# A nanobody against a Myxococcales DUF1232 protein

The starting design is a nanobody that sits against a mostly helical patch of a DUF1232 domain-containing protein from a Myxococcales bacterium. Every structure and outcome here is computed, with no binding measured.

Target: MALSQHASELFDSLCKDFEPVHLIHLKDEMRAQLDNFREAANEHEMLPIDLAQELHDKLNVLFRQMGTYSPEQQRLVVGAARYFVSEQDEYPDTETILGLDDDVSVFNHVVALLGRDDLRMHY

Starting nanobody: QVQLVESGGGSVQAGGSLRLSCAASGRTQDLNNTAWFRQAPGKERENVAVIIREFGMTYYAESVKGRFTISRDNAKNTVYLQMNSLKPEDTAVYYCAAAKTPSEDFLNPGAYKYWGQGTQVTVSS

Numbering runs sequentially along each chain, without an antibody scheme. In the binder's CDR2, F55 lies against target L23, I24, K27 and F63, and its backbone hydrogen-bonds to that of G67. Binder E54 forms a salt bridge with target K27, M57 meets F18, L23 and M66, and I52 and Y59 meet P20. From CDR3, E104 touches target V21 and F106 touches P20.

Substitutions are always in the binder, and each mutant is compared with the parent sequence, the best design so far.

## G56R

G56 in CDR2 only grazes target R64 and G67. The G56R mutant is predicted to be a stronger binder and becomes the parent sequence. Arginine adds a light touch on target T68, so its reach may help.

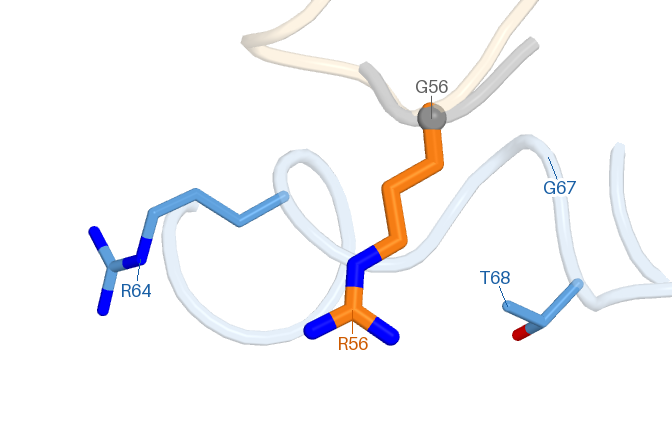
G56R near target R64, G67 and T68, with the old side chain gray, the new one orange and target residues blue. Here and below, any dashes link polar atoms that lie close in one sampled model; a bond that most other predictions lack is treated as absent in the text.

## I52W

In this parent sequence, I52 brushes target P20. Predicted affinity is lower with I52W, which is dropped. Tryptophan and binder M57 both rest on P20, but E104 loses target I24, and F106 loses P20 and V21. The bulky ring probably displaces CDR3.

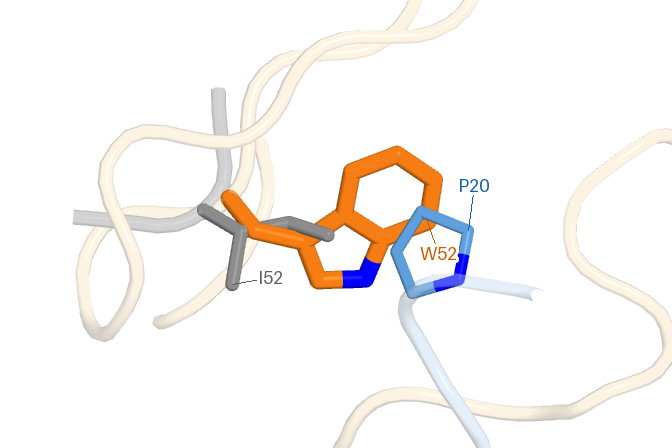
I52W beside target P20.

## F55H

F55 nestles among target L23, I24 and F63. With F55H, the modelled grip is far worse, and the parent sequence stays. No reliable binding arrangement emerges. Histidine, smaller and more polar, likely suits this hydrophobic surface poorly.

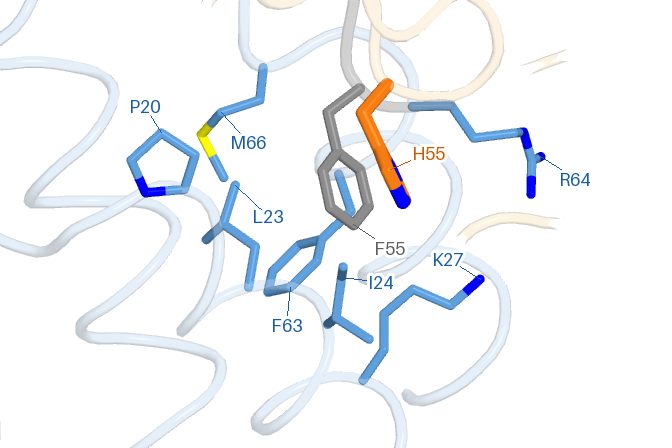
F55H overlaid on the earlier pose, with target L23, I24, K27 and F63.

## R53E/R56G/E104A

R53 in CDR2 has no stable target contact, R56 skims target R64, G67 and T68, and E104 lies on I24 near the like-charged D28. This mutant is predicted to roughly match the parent sequence and is not kept. E53 makes no lasting contact, G56 loses T68, and A104 retains I24. Relief of charge repulsion may offset losing the arginine at 56, though the effects cannot be separated.

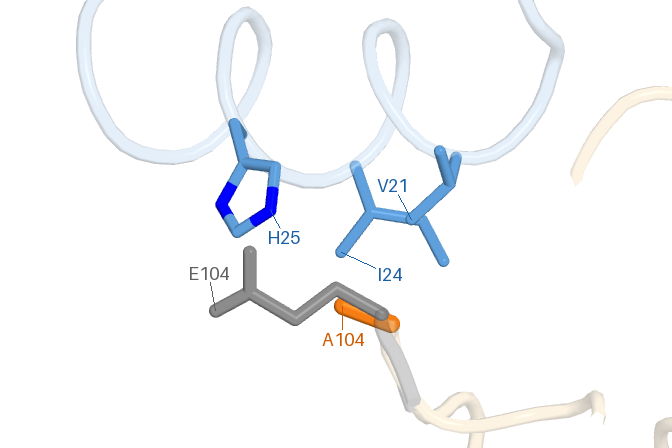
E104A beside target V21, I24 and H25.

## R56M/P102L

R56 touches the target only lightly, and P102 in CDR3 has no consistent contact. The pair raises predicted affinity and is carried forward. M56 settles against target T68 and L102 against P20, while E104 loses I24 and F106 loses P20. Either new hydrophobic contact, or both, could explain the gain.

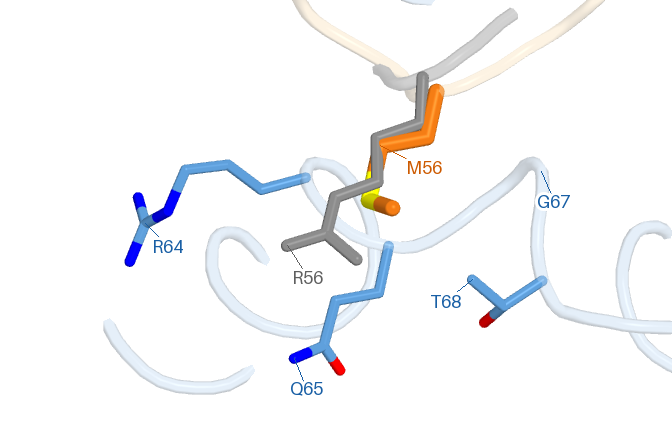
R56M near target R64, Q65, G67 and T68.

## I52A

I52 now rests on target P20. With I52A, predicted binding is far weaker than for the parent sequence, which is retained. The complex cannot be placed with confidence. Alanine is presumably too short to fill the space beside P20.

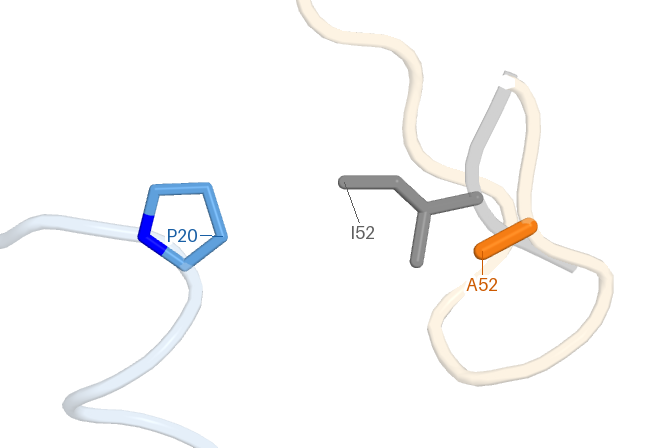
I52A beside target P20.

## I52F/L102T

I52 and L102 both contact target P20. This mutant is predicted to be a weaker binder and is set aside. F52 keeps P20, while T102 meets I24 instead. Crowding at 52 would echo the tryptophan result, but a smaller, more polar residue at 102 could also contribute.

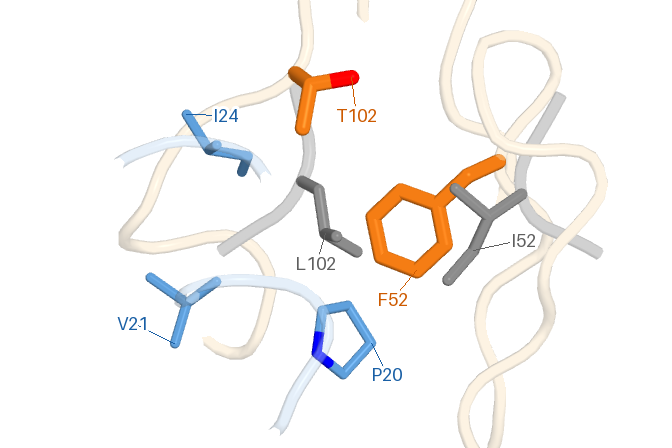
I52F/L102T with target P20, V21 and I24.

## E54D

E54 pairs its negative charge with target K27. Computed affinity is lower for E54D, so glutamate stays. Aspartate loses the salt bridge and only grazes target F63 and R64. It has the same charge but, one carbon shorter, apparently lacks the reach.

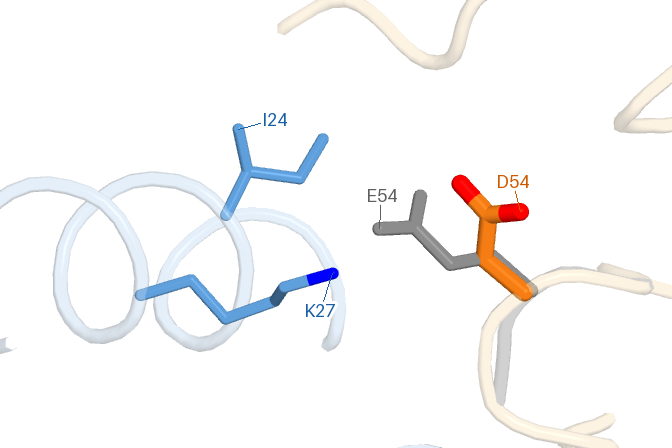
E54D near target I24 and K27.

## Q29D

Q29 in CDR1 makes no sustained contact. With Q29D, the binder is expected to grip the target about the same, and the parent sequence is unchanged. Aspartate also has no stable partner, which fits a position outside the interface.

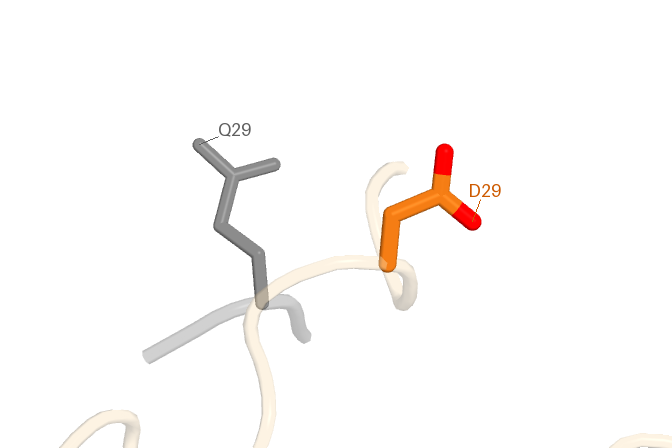
Q29D, with no target residue close enough to draw.

## I52V/F55Y/Y59I

I52 and Y59 contact target P20, while F55 meets L23, I24, K27 and F63. In the prediction, this mutant falls far short of the parent sequence and is discarded. I59 keeps P20, but V52 loses it. Y55 retains the backbone hydrogen bond yet loses I24, and binder M57 loses target F18. The hydrophobic core seems to loosen, though no single substitution can be blamed.

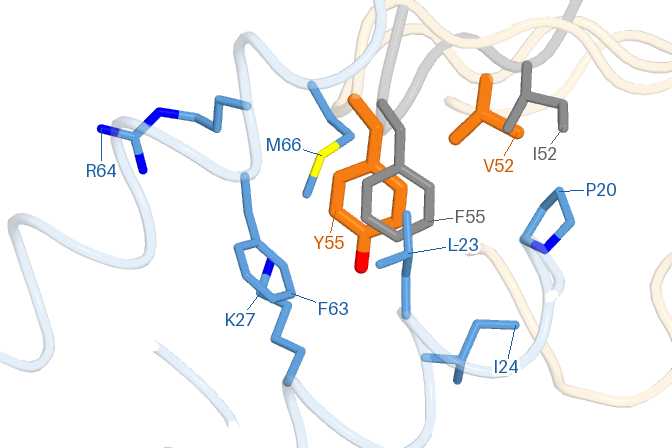
I52V and F55Y with target P20, L23, I24, K27 and F63.

## K100P/E104A/D105E

Of these CDR3 residues, only E104 has a steady contact, here with target V21. Together the substitutions raise predicted affinity, and all three are kept. A104 skims target V21, I24 and H25, while P100 and E105 have no lasting contacts. Proline might stiffen the loop, and alanine removes a charge from a largely nonpolar spot. However, E104A also appeared in a mutant with little predicted change, so the credit stays with the group.

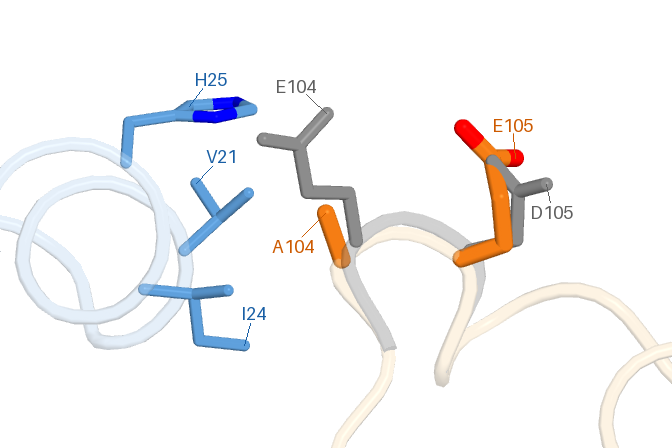
E104A and D105E near target V21, I24 and H25, with the old binder overlaid on the new pose.

## F55K/L102E/F106L

F55 holds its usual site, L102 now lies on target I24, and F106 covers P20, V21 and I24. Modelled binding is far weaker with this mutant, and the parent sequence stands. No dependable complex is found. Placing two charges on hydrophobic surface while removing two aromatic rings probably costs too much.

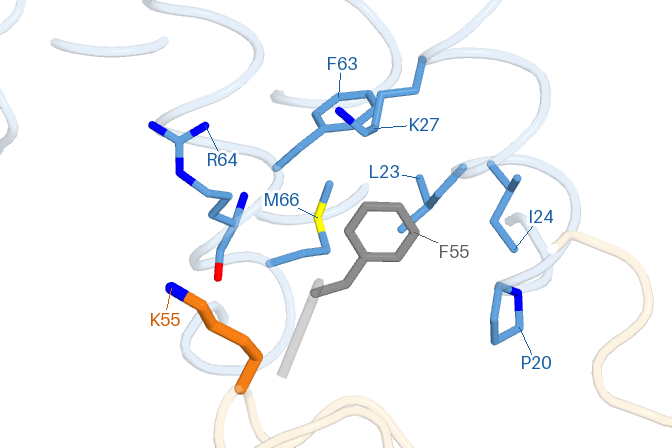
F55K overlaid on the earlier pose, with target L23, I24, K27 and F63.

## I52V/A104T/F106I

I52 contacts target P20, A104 skims V21, I24 and H25, and F106 spans P20, V21 and I24. This mutant is predicted to be a far weaker binder and is not adopted. V52 again loses P20, and I106 only brushes its three partners. T104 does engage I24 and H25, and binder M57 and Y59 gain target L23 and P20, respectively. These gains apparently cannot compensate for smaller side chains at 52 and 106.

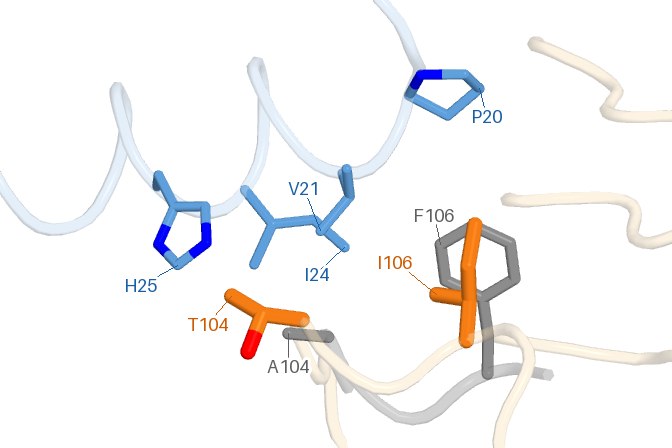
A104T and F106I with target P20, V21, I24 and H25.

## E54K

E54 lies along target K27 and forms a salt bridge with it. Predicted affinity is far lower with E54K, which is left behind. No credible docking results. Reversing the charge likely turns attraction to K27 into repulsion, a harsher change than shortening the acid.

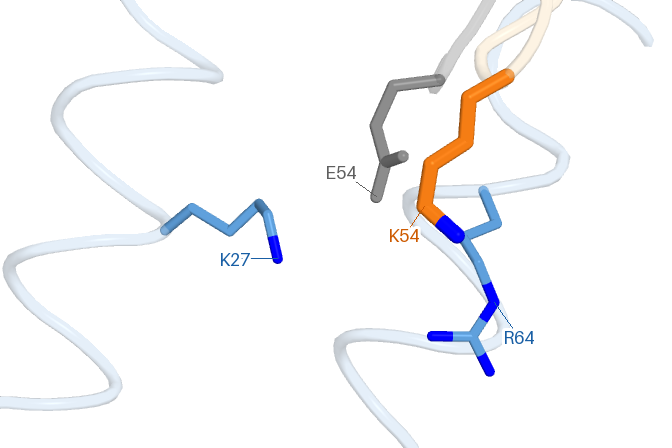
E54K overlaid on the earlier pose, near target K27 and R64.

## N33L

N33 in CDR1 has no persistent target contact. With N33L, the modelled grip is better, and the substitution is kept. Leucine makes no steady contact either, so the contacts do not explain the gain.

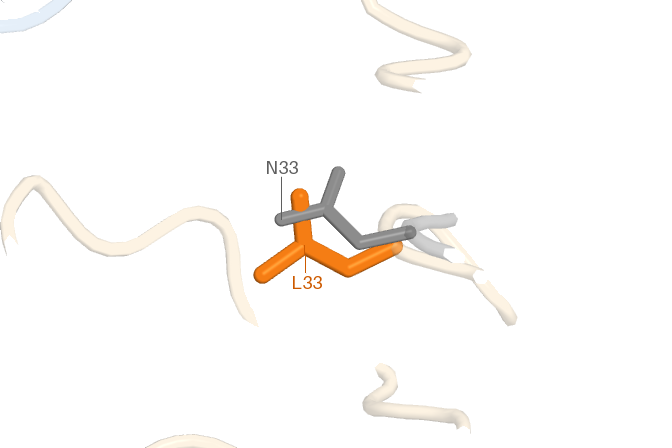
N33L, with no target residue close enough to draw.

## What the target wants from a binder

The best design overall carries N33L/G56M/K100P/P102L/E104A/D105E. It is predicted to bind far better than the start, with moderate confidence in the modelled interface.

Final nanobody: QVQLVESGGGSVQAGGSLRLSCAASGRTQDLNLTAWFRQAPGKERENVAVIIREFMMTYYAESVKGRFTISRDNAKNTVYLQMNSLKPEDTAVYYCAAAPTLSAEFLNPGAYKYWGQGTQVTVSS

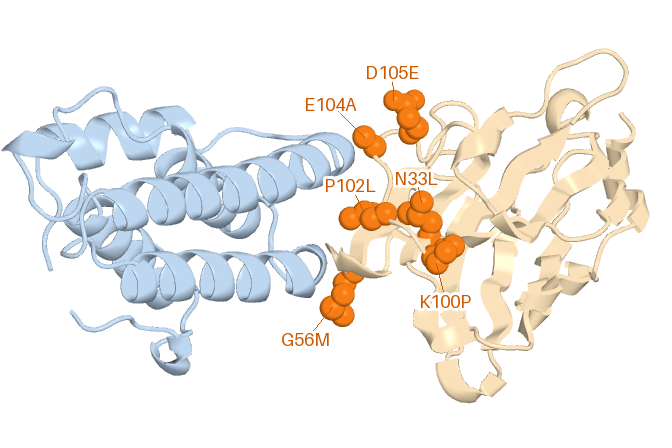
The final complex, with the target pale blue, the binder pale orange and side chains that differ from the start as orange spheres.

The predictions favor a close hydrophobic fit beside a salt bridge. In CDR2, that means phenylalanine at 55 against target L23, I24, K27 and F63, a medium-sized isoleucine at 52 against P20, and glutamate at 54 to reach K27. Binder M56 and M57 extend the interface to target T68, F18 and M66.

In CDR3, the favored design spreads F106 over target P20, V21 and I24 and sets L102 on I24, although these positions were varied only in combinations. The predictions argue against much larger or smaller residues at 52, polar replacements at 55, and a shorter acid or positive charge at 54.